# Changing a minibinder against COP9 signalosome complex subunit 2

Target, COP9 signalosome complex subunit 2: MGVIRECGGKMHLREGEFEKAHTDFFEAFKNYDESGSPRRTTCLKYLVLANMLMKSGINPFDSQEAKPYKNDPEILAMTNLVAAYQNDDINEFETILKQNRTNIMDDPFIREHIEGW

Starting binder, 70 residues: NKKLIKFYLKLIKKILTKSQLKIFLEDLEEYIEEVKEELKKNGKSEEDFEEELTYFLSKAFDYFIKFKKQ

In silico complex, binder last:
Amino acid sequence: MGVIRECGGKMHLREGEFEKAHTDFFEAFKNYDESGSPRRTTCLKYLVLANMLMKSGINPFDSQEAKPYKNDPEILAMTNLVAAYQNDDINEFETILKQNRTNIMDDPFIREHIEGW
Amino acid sequence: NKKLIKFYLKLIKKILTKSQLKIFLEDLEEYIEEVKEELKKNGKSEEDFEEELTYFLSKAFDYFIKFKKQ
């Protein structure tokens, strides 16, 4: 069930188990996608966060399940934020946060992990 | 079904850390509200809610016990 795996992903991410978190969020996303759940987009944001922390080079949007959501505005904001952070583009990073405050900073779980950046 | 709900919650509380339990309880509250709203729309009873919650908690326990052993 997607909610359970998402919950486990959050636990793993807080504990620094980034690979396990990535797996949990992907499995949760697949469950949400199969059911048409509104949590699908939020779960993809968590997957992007875990993917960045994992530093694996895996593109989470190469999967058949995630590919249709690659250009979703909420998802694109997250992937662009991660890219800006990785490129040390402080101005772009702050611009994205200002333009996407509700999507990114109003989620306490995402905010918790971004604030140390 | 209330007895089973309490039973599974007790088991989950024993295997999760305080930090993990906080995460779970917050997500559980959201899940409960979503289930209640869906069941209300479909005219379902409190017994139907208790069955859904019992099933959810049994699945959560099965996952968390495997998770903790890794």

All structures and outcomes here were computed, not measured by experiment.

## Round 1: F56->Q

F56->Q lowered predicted binding relative to the template, the best design so far. From the binder's third helix, F56 had rested against target M1, V3 and I4. Glutamine kept only a hydrogen bond to the M1 backbone, probably a poor trade for covering a hydrophobic patch. The starting design remained the template.

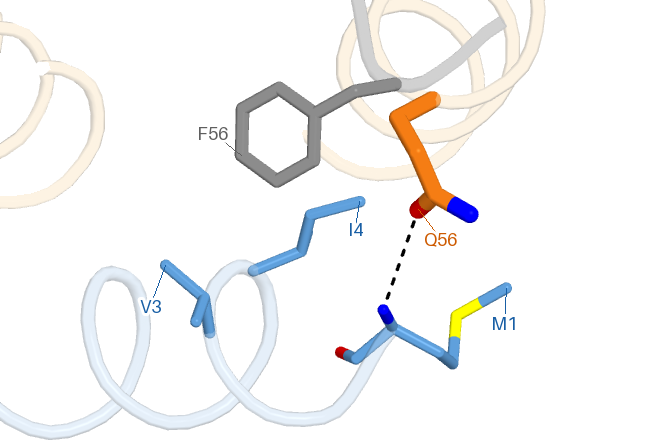
F56->Q beside target M1, V3 and I4, with the old side chain gray, the new one orange and target residues blue. Only one of the repeated predictions is pictured each time, with dashes for its possible hydrogen bonds; the text counts only contacts that most of the models share.

## Round 2: K36->R

No effect on affinity was expected from K36->R. Neither side chain at this second-helix position made steady contact with the target, and the charge was conserved. The change was not kept.

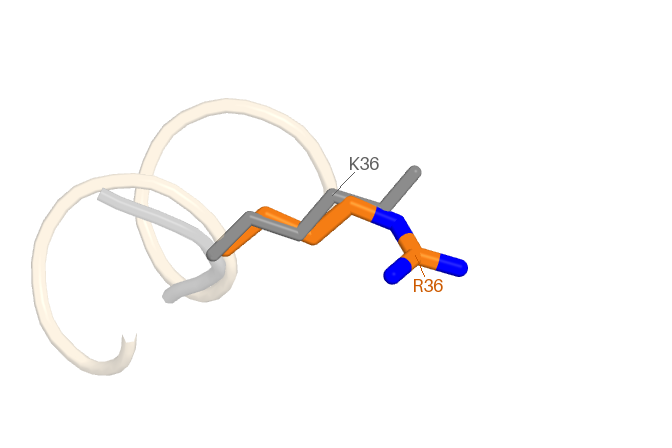
K36->R, with no target residue near enough to draw.

## Round 3: Q20->Y and Q70->G

For the variant with Q20->Y and Q70->G, expected binding was weaker than the template's. Q20, in the second helix, had touched target M11 and hydrogen-bonded to E15. Tyrosine did both and also leaned against E15, while the binder's terminal residue 70 had no steady contact either way. The contacts did not explain the loss, and both changes were dropped.

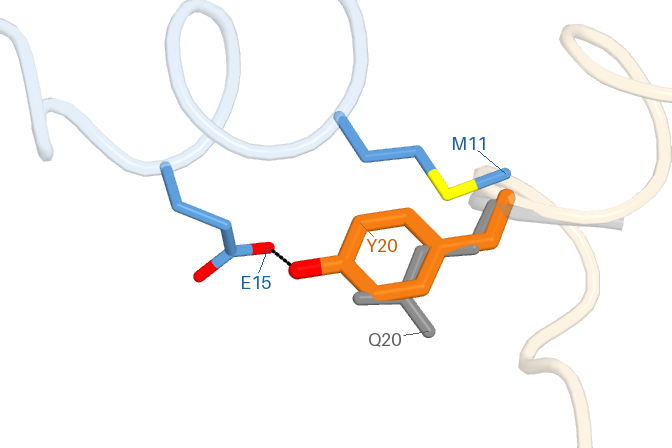
Q20->Y next to target M11 and E15.

## Round 4: F56->W

Under F56->W, predicted affinity went down. Tryptophan still met target V3 and I4 but lost M1, which binder K59 now touched. The larger ring may have fitted the patch less well, so F56 stayed.

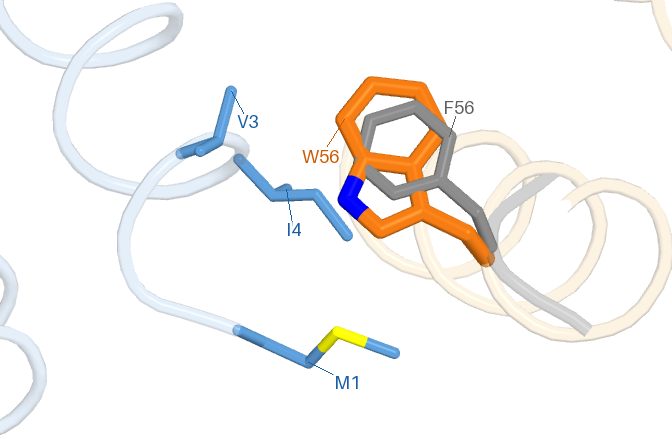
F56->W with target M1, V3 and I4.

## Round 5: F24->I and Y63->A

With F24->I and Y63->A, the binder was predicted to grip the target far worse, and it could not be placed reliably. In the template, F24 lay against target C7, while Y63, in the third helix, covered target I4, R5 and G8 and hydrogen-bonded to D24. Removing two rings plausibly cost too much contact surface, though neither change could be blamed alone. Both were discarded.

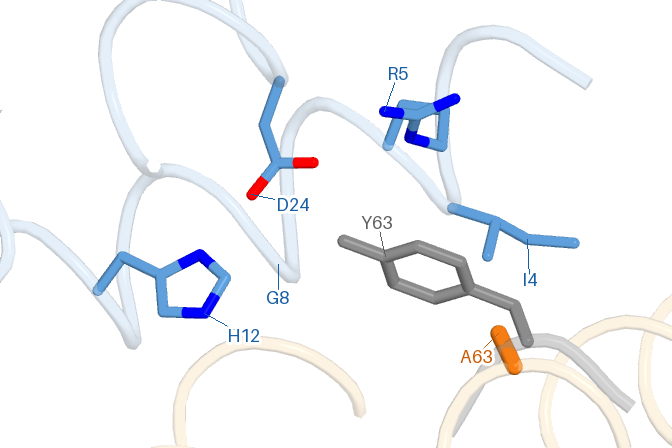
Y63->A laid onto the earlier design's pose, near target I4, R5, G8, H12 and D24.

## Round 6: K59->E and D62->K

Given K59->E and D62->K, the variant was expected to roughly equal the template in binding. Binder K59 had only grazed target I4. Glutamate touched target M1 instead, as F56 let go of it, and binder position 62 had no steady contact before or after. Neither third-helix charge reversal formed a salt bridge with the target, and neither was kept.

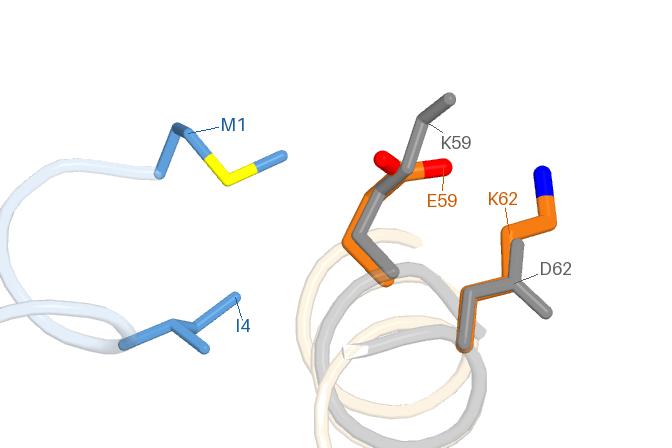
K59->E and D62->K, with target M1 and I4.

## Round 7: Y63->K

Y63->K weakened modelled binding. Lysine kept the contact with target I4 and formed a salt bridge with D24, but it lost G8 and put a positive charge beside R5. That repulsion and the missing ring probably outweighed the salt bridge. The template stood.

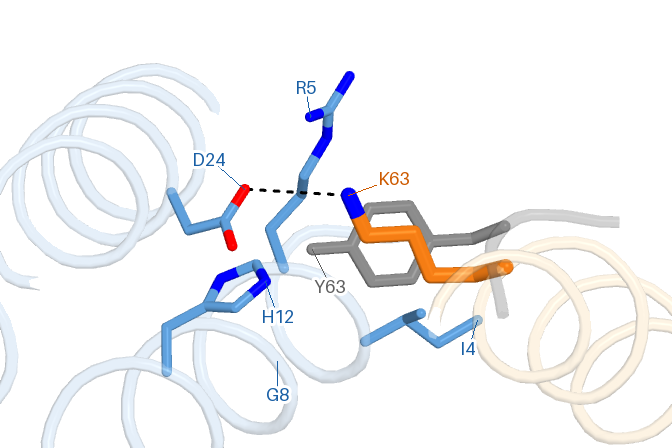
Y63->K among target I4, R5, G8, H12 and D24.

## Round 8: Q20->D and F64->M

The predicted effect of Q20->D and F64->M on affinity was strongly detrimental. Both new side chains still touched target M11, but aspartate replaced the hydrogen bond to target E15 with a close approach of like charges. Binder F56 also lost target M1. Repulsion was a likely contributor, although the loss of the ring at binder position 64 could not be separated from it. Both changes were dropped.

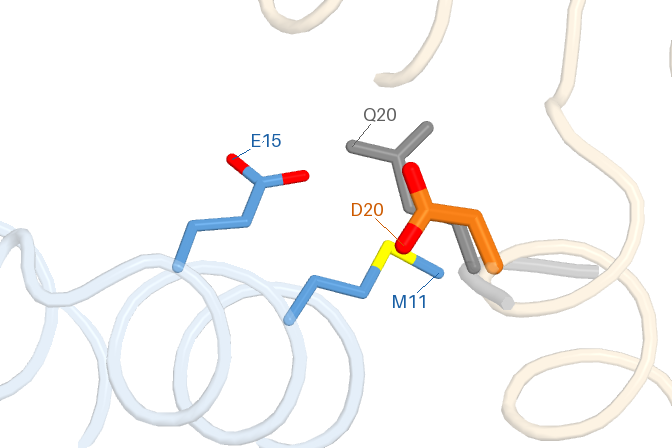
Q20->D beside target M11 and E15.

## Round 9: L16->M

For L16->M, expected binding was on par with the template's. Either hydrophobic side chain reached target M11 from the loop before the binder's second helix. Binder F64 picked up target I4 and C7, and Y63 gained a hydrogen bond to target R5 while losing G8, with no clear net benefit. L16 stayed.

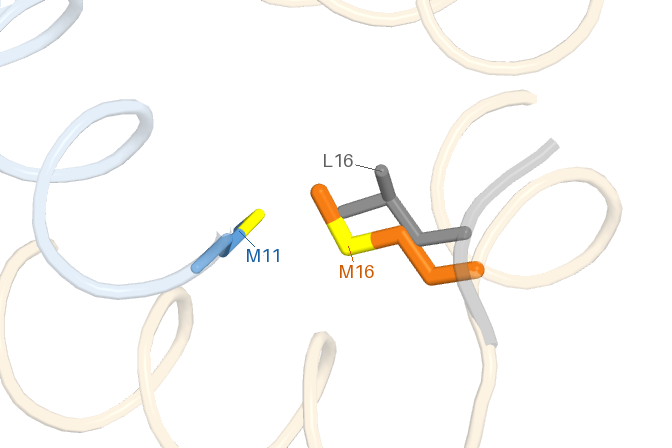
L16->M against target M11.

## Round 10: Q20->Y and Y63->T

Under Q20->Y and Y63->T, predicted affinity fell sharply, and no dependable binding arrangement emerged. Tyrosine at binder position 20 had still allowed one in round 3, which cast suspicion on threonine, a short side chain unlikely to span target I4, R5 and G8. The pair was set aside.

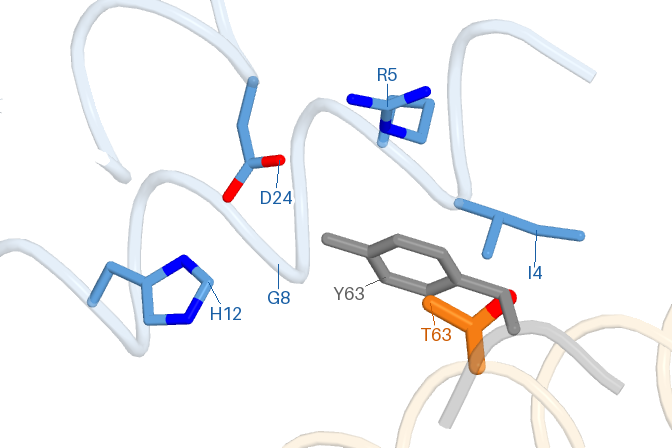
Y63->T with target I4, R5, G8, H12 and D24.

## Round 11: F24->L and F67->K

With F24->L and F67->K, the modelled grip on the target was worse. Leucine preserved the contact with target C7. Late in the binder's third helix, F67 had lain against target M11 and H12, and lysine kept H12, gave up M11 and formed a salt bridge with E15. The new charge pair evidently did not rescue this combination, and neither change was kept.

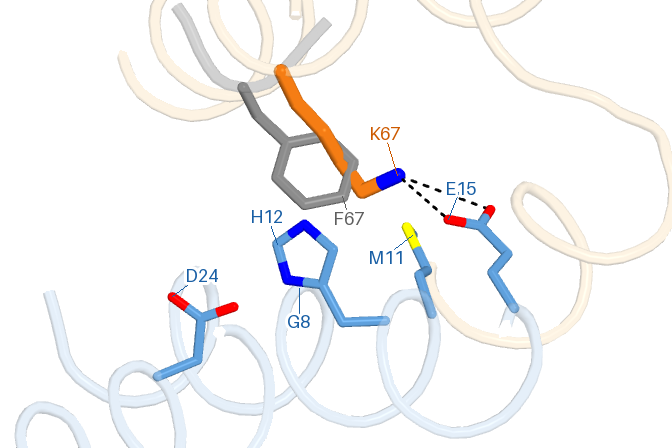
F67->K near target G8, M11, H12, E15 and D24.

## Round 12: A60->Y and F67->L

Given A60->Y and F67->L, the variant was expected to fall far short of the template in binding, and its position on the target was uncertain. Binder A60 had sat directly against target I4, where a tyrosine might simply not fit. Leucine at 67 may also have contributed, and both changes were discarded.

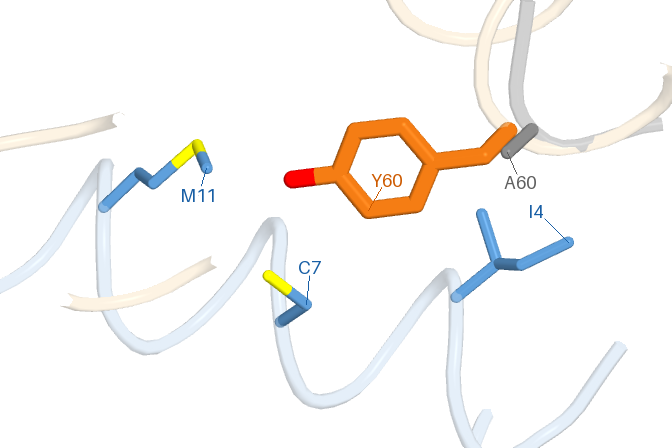
A60->Y with target I4, C7 and M11.

## Round 13: K13->M and Y63->H

K13->M and Y63->H together improved predicted binding. Position 13, in the binder's first helix, made no steady target contact in either form. Histidine kept target I4 and R5 but gave up G8 and the hydrogen bond to D24. Meanwhile, binder F64 gained target I4 and C7, and Q20 settled against target E15.

The smaller ring may have let its neighbors seat better, but similar F64 contacts had brought no gain in round 9, and an indirect effect of binder M13 remained possible. Both changes went into the new template.

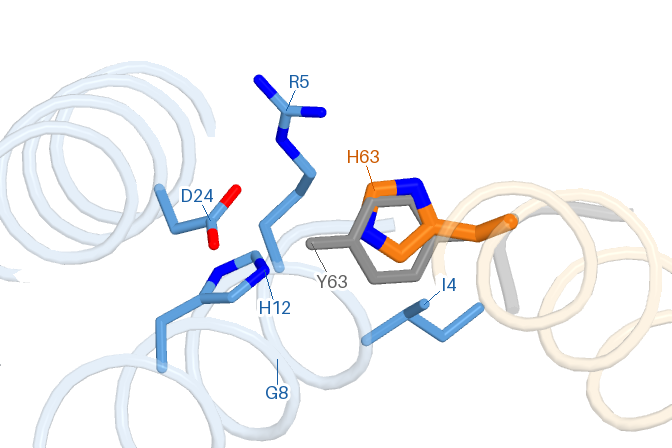
Y63->H among target I4, R5, G8, H12 and D24.

## Round 14: I23->F

I23->F had a severely detrimental predicted effect on affinity, leaving no trustworthy model of the complex. From the binder's second helix, I23 had nestled against target K10, M11 and R14. A rigid, larger ring was probably more than that site could take, so I23 stayed.

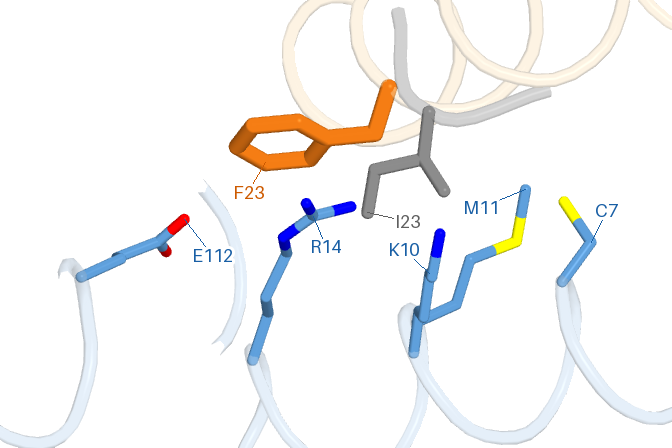
I23->F with target C7, K10, M11, R14 and E112.

## Round 15: F67->M

For F67->M, expected binding was stronger than the template's. F67 had by now been touching target G8, M11 and H12, and methionine kept G8 and H12. Binder K59 gained target M1, while binder S19, Y31 and F64 lost contacts with target R14, V3 and I4, respectively. The contacts offered no clear explanation, though a flexible, unbranched hydrophobic chain may have suited this surface. This variant became the template.

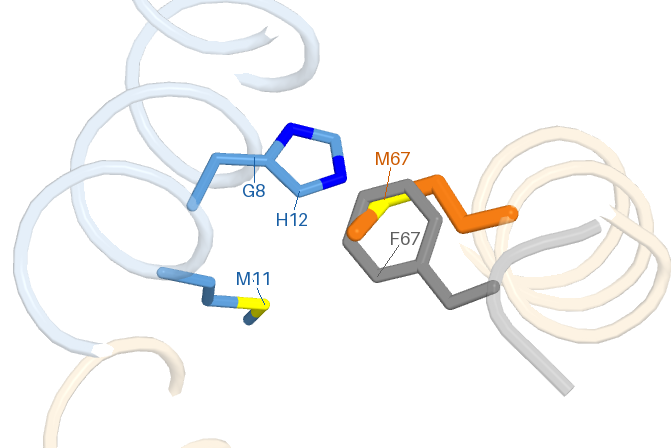
F67->M against target G8, M11 and H12.

## Round 16: F56->L and H63->Y

Under F56->L and H63->Y, modelled affinity dropped. Leucine still touched target V3 and I4, and tyrosine regained G8 and the hydrogen bond to D24. Binder Y31 recovered target V3, but binder L16, F24 and M67 lost target M11, C7 and G8, respectively. Local gains seemed to come at a cost across the interface, and neither change was kept.

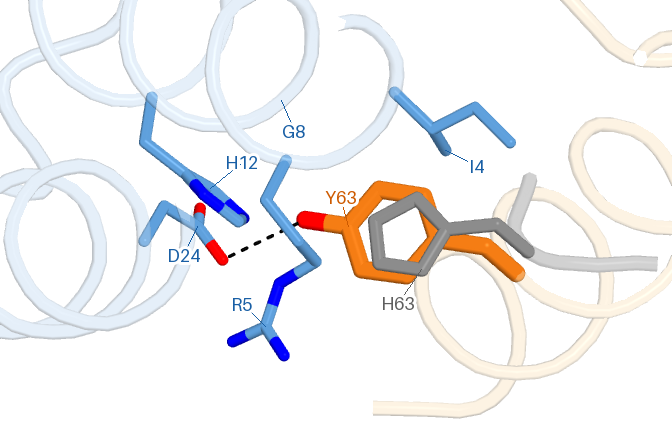
H63->Y with target I4, R5, G8, H12 and D24.

## Round 17: K59->N and K66->E

With K59->N and K66->E, the binder was predicted to grip about as well as before. Asparagine touched target M1 just as lysine had, and binder position 66 had no steady contact with either charge. The template was unchanged.

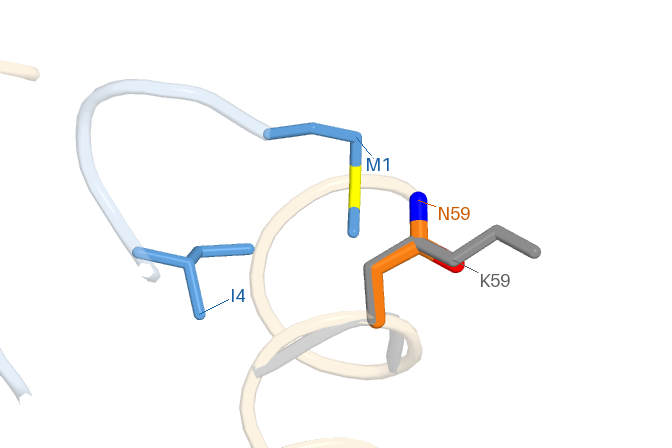
K59->N near target M1 and I4.

## Round 18: F56->L

Given F56->L alone, the variant was expected to bind less well than the template. Leucine kept target I4 but traded V3 for M1, and binder D27 lost its packing against target C7. This change could therefore have accounted for the decline in round 16. With glutamine, tryptophan and leucine all faring worse, phenylalanine's size and shape seemed to matter, and F56 stayed.

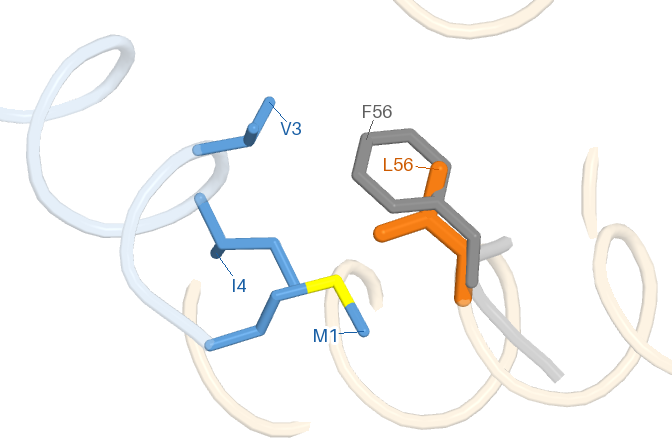
F56->L beside target M1, V3 and I4.

## The resulting design

The best design carried K13->M, Y63->H and F67->M. It was predicted to bind far better than the starting binder, with a confidently modelled interface.

Final sequence: NKKLIKFYLKLIMKILTKSQLKIFLEDLEEYIEEVKEELKKNGKSEEDFEEELTYFLSKAFDHFIKMKKQ

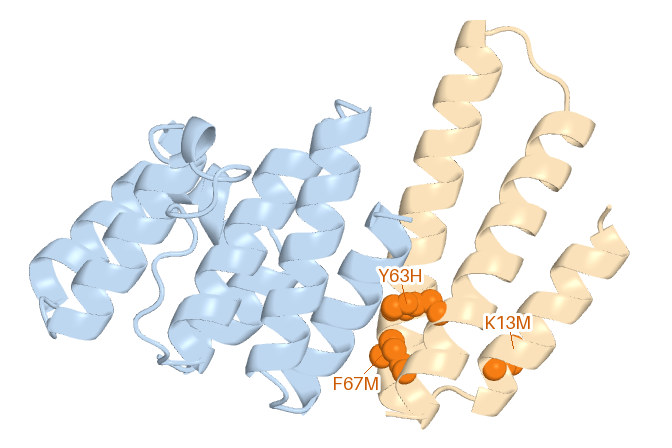
The whole final complex, with the target pale blue, the binder pale orange and the side chains that differ from the start as orange spheres.

## What the target wants

The predictions favored hydrophobic cover from the binder's second and third helices along the target's N-terminal helix. Target V3 and I4 were best served by phenylalanine at binder 56, with a small alanine at 60 also against I4. Binder L16, I23, F24 and F64 covered the stretch from target C7 to R14, and methionine did as well as leucine at 16. A ring at 63 was favored against target I4 and R5, with histidine in the best design, and methionine at 67 was preferred over target G8 and H12.

On the polar side, the best model kept binder Q20 hydrogen-bonded to target E15, and binder D27 and E30 in salt bridges with target K10 and R39, though those two acids were never varied. Binder positions 36, 59, 62 and 66 appeared tolerant.

The predictions argued against a bulky ring at binder 23 and lysine at 63 beside target R5. Less certainly, because the changes came in pairs, they also disfavored bulk at 60, short side chains at 63, and an acid or tyrosine at 20. Neither variant that added a salt bridge in place of an aromatic ring improved predicted binding.